Student: What catches my eye on this target is a loop arginine, a positive charge beside a surface rich in methionine and phenylalanine. The target is an outer membrane lipoprotein-sorting protein from Bacteroidota, and the binder is a 68-residue minibinder.
Target sequence: MKKWALPGIITLLISCPAILPAQTVDEIISKYESAMGGREKLESLKSVYMEGVSVMQNGNELTTHITKVNKSLLRTETSFGAMGNFTMIATDKAGWFSNPRNGGKFEAMPEEVVRAMQPELDLSGQISNYAAKGNKAELVGRDTVNGKTCYKLKITLGSGADQFYSIDPDTWYIVKEVRKTSGMMGRRQQNPGGPNSDYVTAEYEDYQKTPEGYVFPHTIKRTGMGGNMMIEKIEVNQQVDPKLYQPAP
Starting binder: MKILEEVEKKTKDPTLKEYIRDVREIFEKGSKSNKDIFVAYSLAFIVELAFGPSAAQEVLELIDKLLS

Predicted starting complex, target first:
């Protein structure tokens, strides 16, 4: 007469988060590091040499040669064709530029410029392993870059300077950077990244991997003097001539 | 030309002050020599590092007006 039917299948609704796992600043930075080949890869970068063509906002083309040595050197050599070359050198201690007013003899950069350039000498950047660098990181919202919504990170350096990074939620690359420039600007930190700002804005596109497995953008769109740079050559971890650290012989 | 006055007042570096004054004279005289234009462009690089990209853009616009 009475048969107990076995209970039907109990359907458990497992609520999967619709949110990407990179919703915290540390999750976003971890995704960025993985996209760049991993933290160890980023930290293994000892030197970079780049050649590029810069197109200034007025349409003029410049050839640029960039030598970077981790935490110790940024050297840029910009050719204005027949007019001459302009060289800027920043080390961990000092900086110089080749002054065209005196036939290209090197003169000291202002001390505040040299200090402001120090973070750029770190080839692994400011967001990877940020706490070990004395930095703080926050997810401060979203930013739109070329019509795409990105994560916006604020990095506070040990000096107290703020930098902002926009990270693409699909590629996990840095696609925009906003940082304060050097010097007399300590009194005017009111509108980061806006027009007439004391901040440098750079947008990065065309990420490619070197044969050694290092990832770099090949298009850099900067406000101001830098303009649009197209990278034509990248060499990593080559021996760097010690003479490049010094004002010209 | 207001930008050159502004950055000259803000810098304490005597070398940069002389640089800015020389470029101001280039613009005032309307010189289009390769040397003078190169000096003006090189100042724009230094101004960008010291005062930001907006200041550098104003120097570049002065060069464009001179060459137009």
């Amino acid at each position: 007469m009475k048969k107990w039917a076995l209970p039907g299948i109990i359907t458990l609704l497992i609520s999967c988060p619709a949110i990407l796992p990179a919703q915290t600043v540390d999750e976003i930075i971890s995704k960025y590091e993985s996209a760049m080949g991993g933290r160890e890869k980023l930290e293994s970068l000892k030197s970079v040499y780049m050649e590029g063509v810069s197109v200034m906002q007025n349409g003029n083309e410049l050839t640029t040669h960039i030598t970077k040595v981790n935490k110790s050197l940024l050297r840029t050599e910009t050719s204005f064709g027949a007019m001459g070359n302009f060289t800027m050198i920043a080390t961990d201690k000092a900086g110089w530029f080749s002054n065209p007013r005196n036939g290209g003899k090197f003169e000291a950069m202002p001390e505040e410029v040299v200090r402001a350039m120090q973070p750029e000498l770190d080839l692994s950047g400011q967001i990877s392993n940020y706490a070990a660098k004395g930095n703080k990181a926050e997810l401060v919202g979203r930013d739109t870059v070329n019509g795409k919504t990105c994560y916006k990170l604020k990095i506070t350096l040990g000096s107290g300077a703020d930098q902002f990074y926009s990270i693409d939620p699909d590629t996990w690359y840095i696609v925009k950077e906003v940082r304060k420039t050097s010097g007399m600007m300590g009194r005017r930190q009111q509108n980061p990244g806006g027009p007439n700002s004391d901040y440098v804005t750079a947008e990065y596109e065309d990420y490619q991997k070197t044969p050694e497995g290092y990832v770099f953008p090949h298009t850099i769109k900067r406000t101001g003097m830098g303009g649009n740079m197209m990278i034509e050559k990248i060499e990593v971890n080559q021996q760097v001539d010690p003479k490049l650290y010094q004002p010209a012989p | 030309m207001k930008i050159l006055e502004e950055v000259e007042k803000k810098t304490k570096d005597p070398t940069l002050k002389e640089y800015i004054r020389d470029v101001r004279e280039i613009f005032e005289k309307g010189s289009k020599s390769n040397k003078d234009i190169f000096v003006a462009y090189s100042l724009a690089f230094i101004v960008e590092l010291a005062f930001g990209p907006s200041a550098a853009q104003e120097v570049l616009e002065l060069i464009d007006k001179l060459l137009s």
How does the binder meet that arginine?

Tutor: It is R101 on the target, and two acids on the binder's helix 2, E18 and D22, form salt bridges with it. Helix 3 covers the greasy surface: binder F38 and F45 pack on target F80 and F86, and F45 also reaches M225. All structures and outcomes here are computed, not measured: each effect comes from comparing how a structure prediction model rates the interfaces.

Student: A44 sits on helix 3, against target M225. What does A44K do?

Tutor: It scores below the incumbent, which stays as it is. A44 packs on M225; K44 instead hydrogen-bonds to the backbone of target G224. Nearby, binder F45 loses M225 and Y41 loses its hydrogen bond to N60. A likely reason is that a charged lysine suits greasy M225 less well than a small alanine.

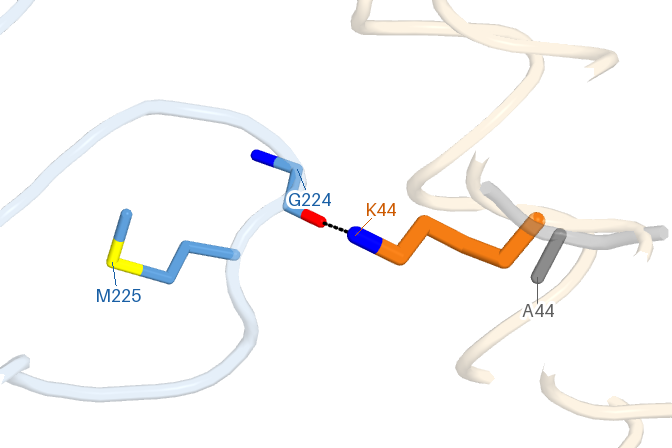
A44K on the binder, with target G224 and M225. Dashes in these pictures mark polar contacts in a single prediction; only those that persist from model to model count as bonds in the text.

Student: Next, I46W + Q57K. I46 is on helix 3 and Q57 on helix 4.

Tutor: This variant is expected to hurt badly, so neither edit is kept. I46 packs on target F86 and F97; W46 keeps F97, drops F86 and picks up P110. Binder Q57 only grazes the target's own Q57, and K57 finds no steady partner. Tryptophan's bulk may fit poorly here, but the two edits can't be separated.

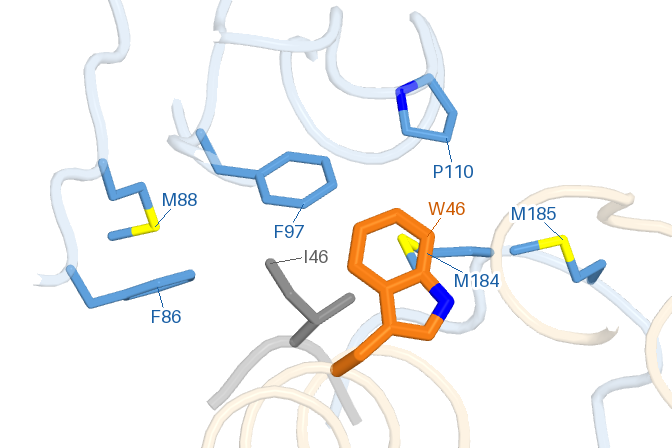
I46W on the binder, with target F86, M88, F97, P110, M184 and M185.

Student: K12 lies in a binder loop. What about K12L?

Tutor: It scores below the incumbent, so K12 stays. Neither side chain has a steady target contact, and the only change listed is a gain, binder Y19 packing on P100. The contacts don't explain the loss.

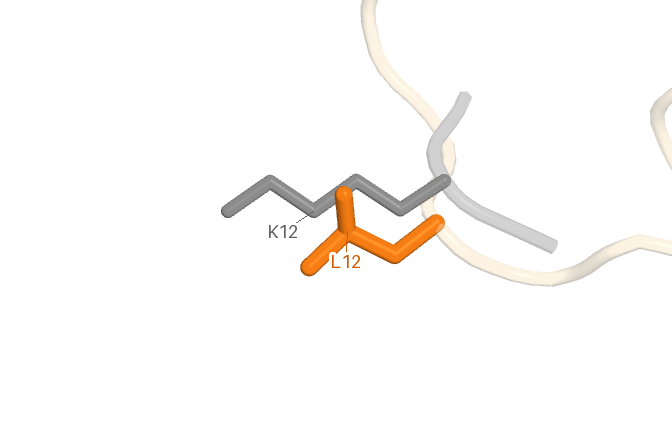
K12L on the binder, with no target residue close enough to be drawn.

Student: Then three together: F38V + L60I + D64E, on helices 3 and 4.

Tutor: There is little to choose between this variant and the incumbent, which is retained. V38 keeps F80, M83, G84 and P100 but gives up F38's contacts with N85 and F86, as a smaller side chain might. I60 still packs on M225, as L60 does. At position 64, a light touch on target N58 becomes one on target Q57. Binder K35 also gains R101, so losses and gains may offset each other.

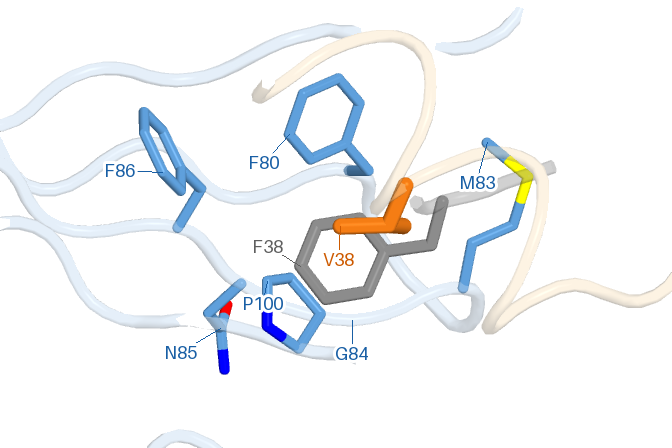
F38V on the binder, with target F80, M83, G84, N85, F86 and P100.

Student: How about D22E + E48K + F51L? That touches the R101 salt bridge and two places on helix 3.

Tutor: The variant falls far below the incumbent, and none of it is carried forward. In the incumbent, D22 pairs with R101, E48 packs on G224 and M225 and hydrogen-bonds to the backbone of M225, and F51 packs on M184. With all three edits, the model no longer places the binder with confidence, so there are no new contacts to read. Nor can the blame be assigned to one edit.

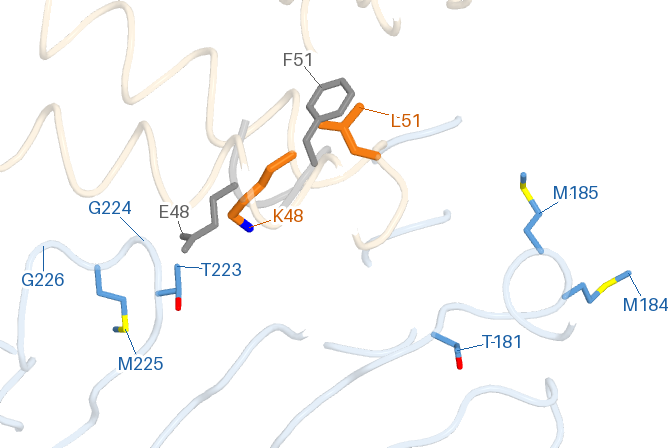
E48K and F51L on the binder, with target T181, M184, M185, T223, G224, M225 and G226.

Student: Q57 again, but alone: Q57A?

Tutor: No real change is predicted, and Q57 stays. Both side chains only graze target Q57, so trimming this one probably costs little because it was doing little.

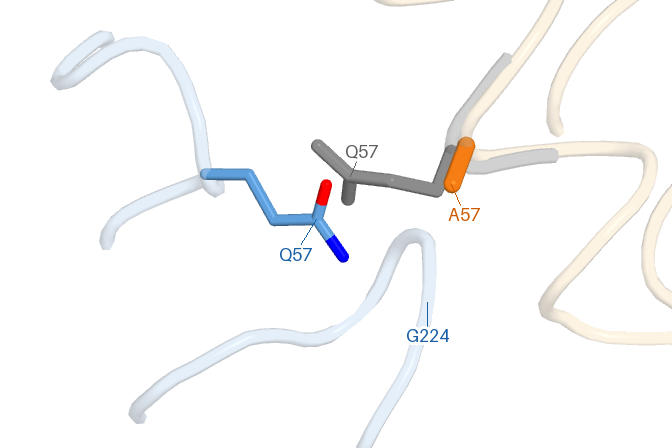
Q57A on the binder, with target Q57 and G224.

Student: And E48K by itself?

Tutor: It is expected to hurt, though less drastically than the triple variant, and E48 is kept. The glutamate's packing on G224 and M225 and its hydrogen bond to the M225 backbone both go. K48 instead sits near target R222, and two positive charges repel, which plausibly explains the drop. A44 also loses M225.

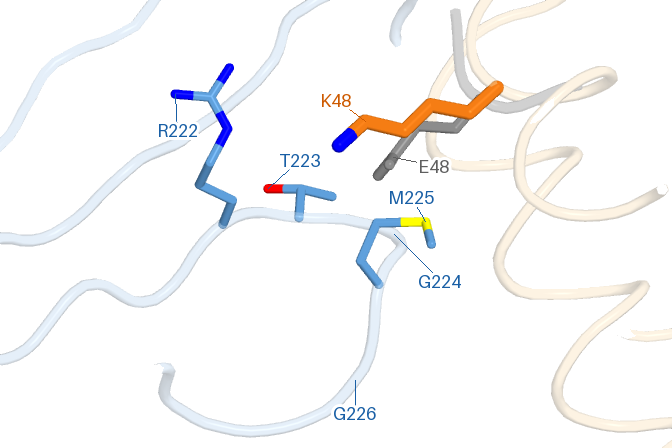
E48K on the binder, with target R222, T223, G224, M225 and G226.

Student: Now two tyrosines: D22Y on helix 2 + F45Y on helix 3.

Tutor: The pair scores level with the incumbent, which stays. Y22 still packs on R101 but has no salt bridge. Y45 loses T78 while holding F80, F86, M88 and M225. Elsewhere, Y19 lets go of R101, while E6 gains M185 and S54 gains S197. Tyrosine keeps an aromatic ring at 45, which may be why most of that packing survives.

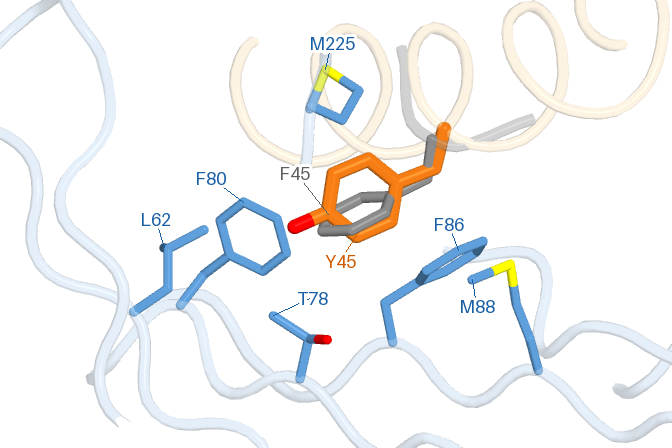
F45Y on the binder, with target L62, T78, F80, F86, M88 and M225.

Student: V7L + K10E + T15I: two edits on helix 1 and one on helix 2.

Tutor: This variant scores above the incumbent and replaces it, so all three edits carry forward. T15 packs on target E107; I15 keeps that and adds F97, a reasonable match of greasy with greasy. Position 7 has no steady target contact before or after, and E10 just brushes M184, where K10 had nothing steady. Y19 gains P100. The contacts favor I15 as a contributor, but no variant isolates it.

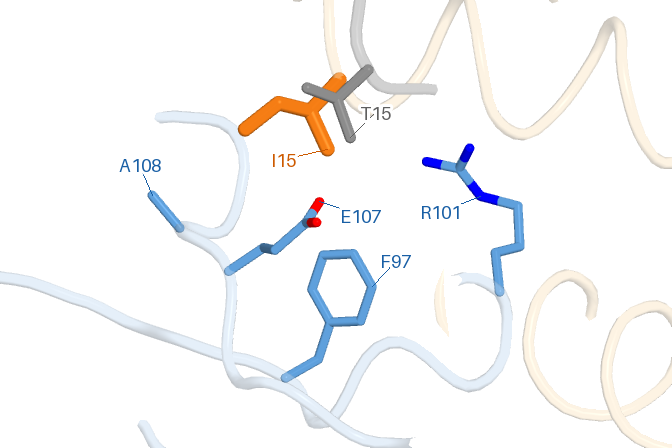
T15I on the binder, with target F97, R101, E107 and A108.

Student: With those in place, L60G on helix 4?

Tutor: It is expected to hurt, and L60 stays. The leucine packs on M225; glycine, with no side chain to offer, only skims it. L49 also loses V113. E6 gains a salt bridge with R187 and E18 gains packing on R101, yet the variant still ranks lower.

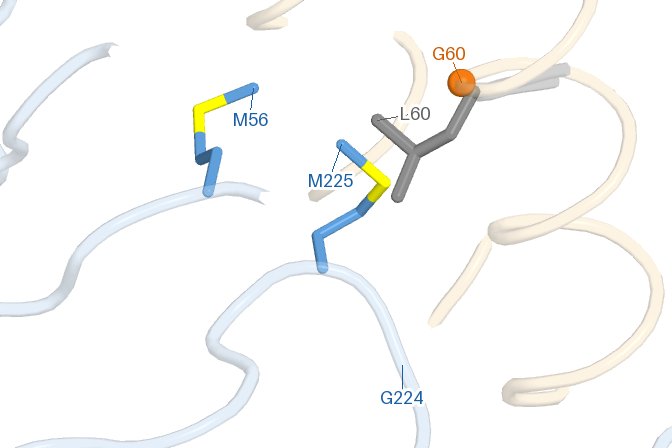
L60G on the binder, with target M56, G224 and M225.

Student: D22E + I37K?

Tutor: The score drops far below the incumbent, which is unchanged. D22 holds R101 by a salt bridge, and I37 packs on M83. With both edits, the predicted pose is no longer trustworthy. A charged lysine in place of greasy I37 is a plausible problem, but D22E came along with it, so the cause stays open.

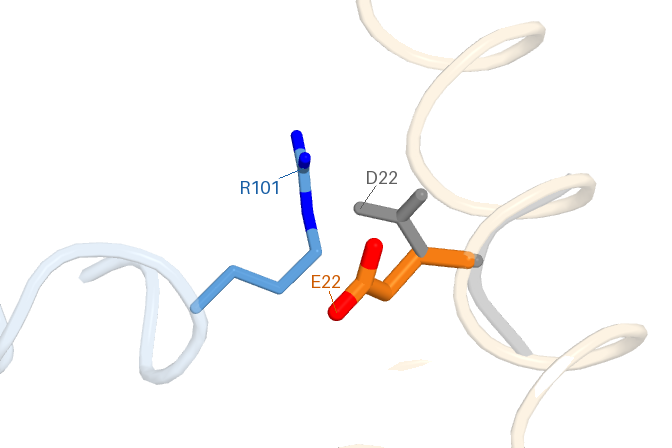
D22E on the binder, laid onto the earlier design's pose, with target R101.

Student: V39I + F45M, both on helix 3?

Tutor: Together they are expected to help, and this variant becomes the incumbent. I39 packs on P100 and R101 just as V39 does. M45 holds F80, F86 and M225, gains T78 and gives up M88. Around them, Y41 gains M225, P53 gains T223 and the backbone of A50 hydrogen-bonds to S182, while A44 loses M225 and L49 loses V113. Methionine is greasy too, so it plausibly suits this patch, but the credit belongs to the pair.

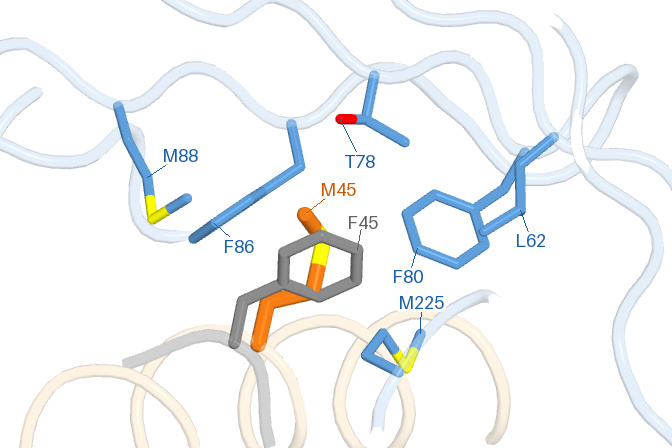
F45M on the binder, with target L62, T78, F80, F86, M88 and M225.

Student: Back to position 48, with a greasy residue this time: E48L?

Tutor: That scores far below the incumbent, so E48 remains. In the current design E48 also has a salt bridge with R222. L48 still packs on G224 and M225 but loses that bridge and the hydrogen bond to the M225 backbone. Y41, M45 and L60 all lose M225 as well. Leucine can't replace the glutamate's charge or polar contact, which probably matters here.

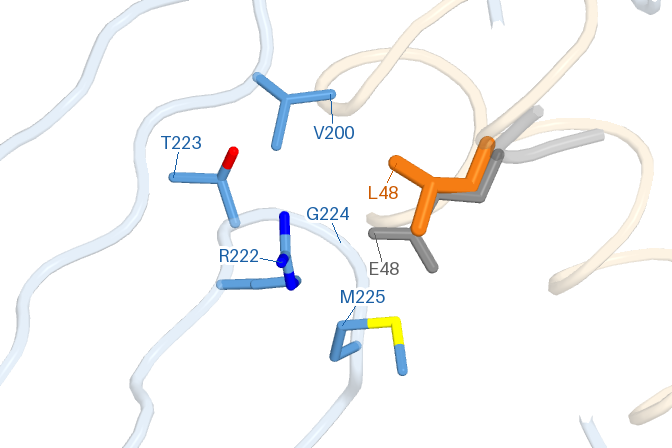
E48L on the binder, with target V200, R222, T223, G224 and M225.

Student: L60I alone?

Tutor: It comes out about even, so L60 is retained. I60 keeps M225 and adds M56; A44 regains M225, and S54 hydrogen-bonds to the backbone of N196. Leucine and isoleucine are similar in size and greasiness, which fits the small difference.

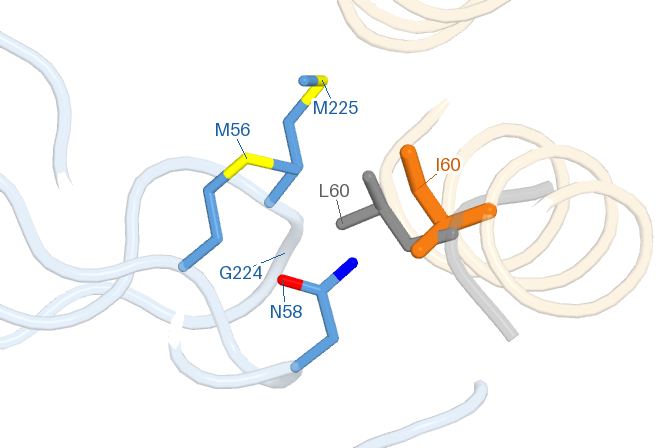
L60I on the binder, with target M56, N58, G224 and M225.

Student: E10W + E48A + F51Y?

Tutor: This one is predicted to be much worse, and the incumbent stands. E10 barely meets M185, F51 packs on M185, and E48 has its salt bridge and hydrogen bond. No confident pose survives the three edits. Alanine can't make E48's polar contacts, which may contribute, but the shares can't be divided.

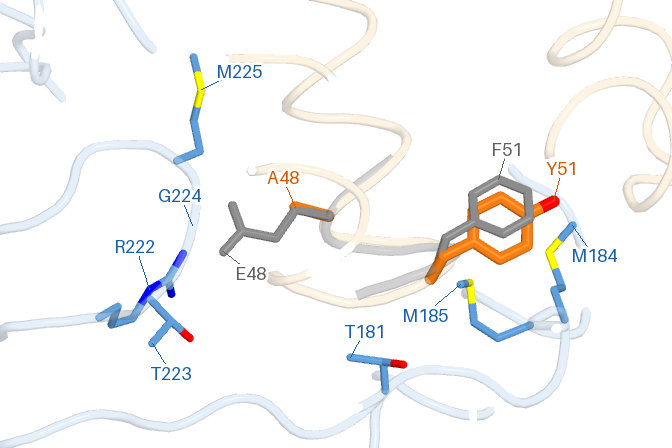
E48A and F51Y on the binder, laid onto the earlier design's pose, with target T181, M184, M185, R222, T223, G224 and M225.

Student: Q57L, on its own?

Tutor: It scores above the incumbent, and L57 carries forward. Where binder Q57 only grazed target Q57, L57 packs on it and on G224. L60 gains M56 and N58, and A44 regains M225, though Y41 loses it. A greasy side chain probably makes more of this spot than glutamine did.

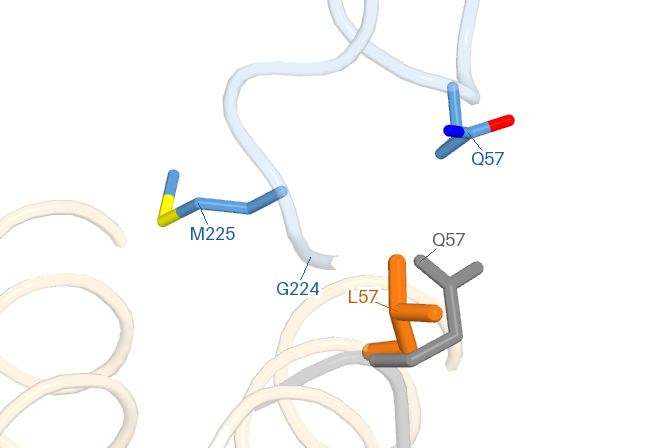
Q57L on the binder, with target Q57, G224 and M225.

Student: F38V + M45F + I46M, all on helix 3?

Tutor: The trio lands far below the incumbent, so all three are dropped. V38 again loses N85 and F86. F45 keeps M45's contacts and adds L62. M46 trades F86 and F97 for P110 and V113. Beyond these, I15 loses E107 and Y41 loses M83. Weaker coverage of F86 is one possible reason, but no single edit can be blamed.

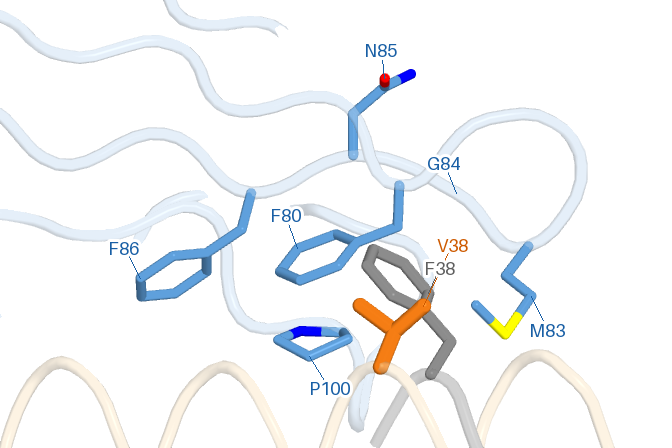
F38V on the binder, with target F80, M83, G84, N85, F86 and P100.

Student: So which design finishes on top?

Tutor: The one carrying V7L, K10E, T15I, V39I, F45M and Q57L, predicted to be far better than the start.
Final binder: MKILEELEKETKDPILKEYIRDVREIFEKGSKSNKDIFIAYSLAMIVELAFGPSAALEVLELIDKLLS

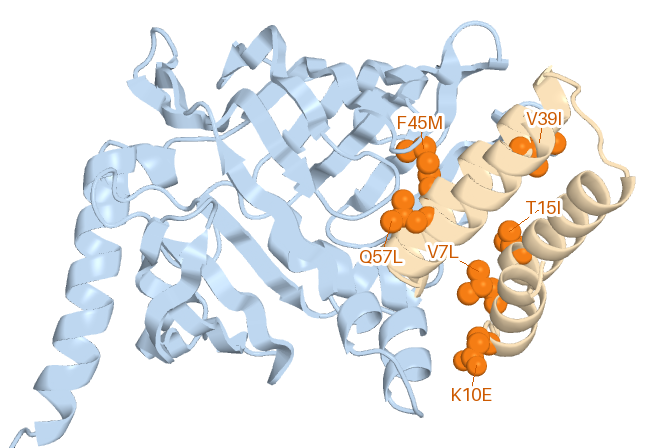
The whole final complex, target pale blue and binder pale orange, with side chains that differ from the start as orange spheres.

Student: What does this target want from a binder?

Tutor: The predictions favor a greasy helix 3 flanked by well-placed acids. F38, Y41 and position 45 cover the patch around F80, M83 and F86. Methionine at 45 rose only alongside V39I, and tyrosine there held level alongside D22Y, so neither is proven alone. Keep I46: tryptophan and methionine both appeared in much worse variants, though never by themselves.

Near M225, keep 44 small and uncharged, and give 60 a leucine or isoleucine, not glycine. Leucine at 57 is the clearest single gain; alanine there changes nothing.

The firmest polar lesson is E48: lysine alone hurts, and leucine alone hurts more. Facing R101, E18 and D22 supply matching charge, but D22Y held level alongside F45Y, so the need for an acid at 22 is unsettled. D22E appeared only in variants that lost their pose, always with other edits. Leave K12 alone too, even though the contacts don't say why. Whether any of these designs truly binds remains unknown.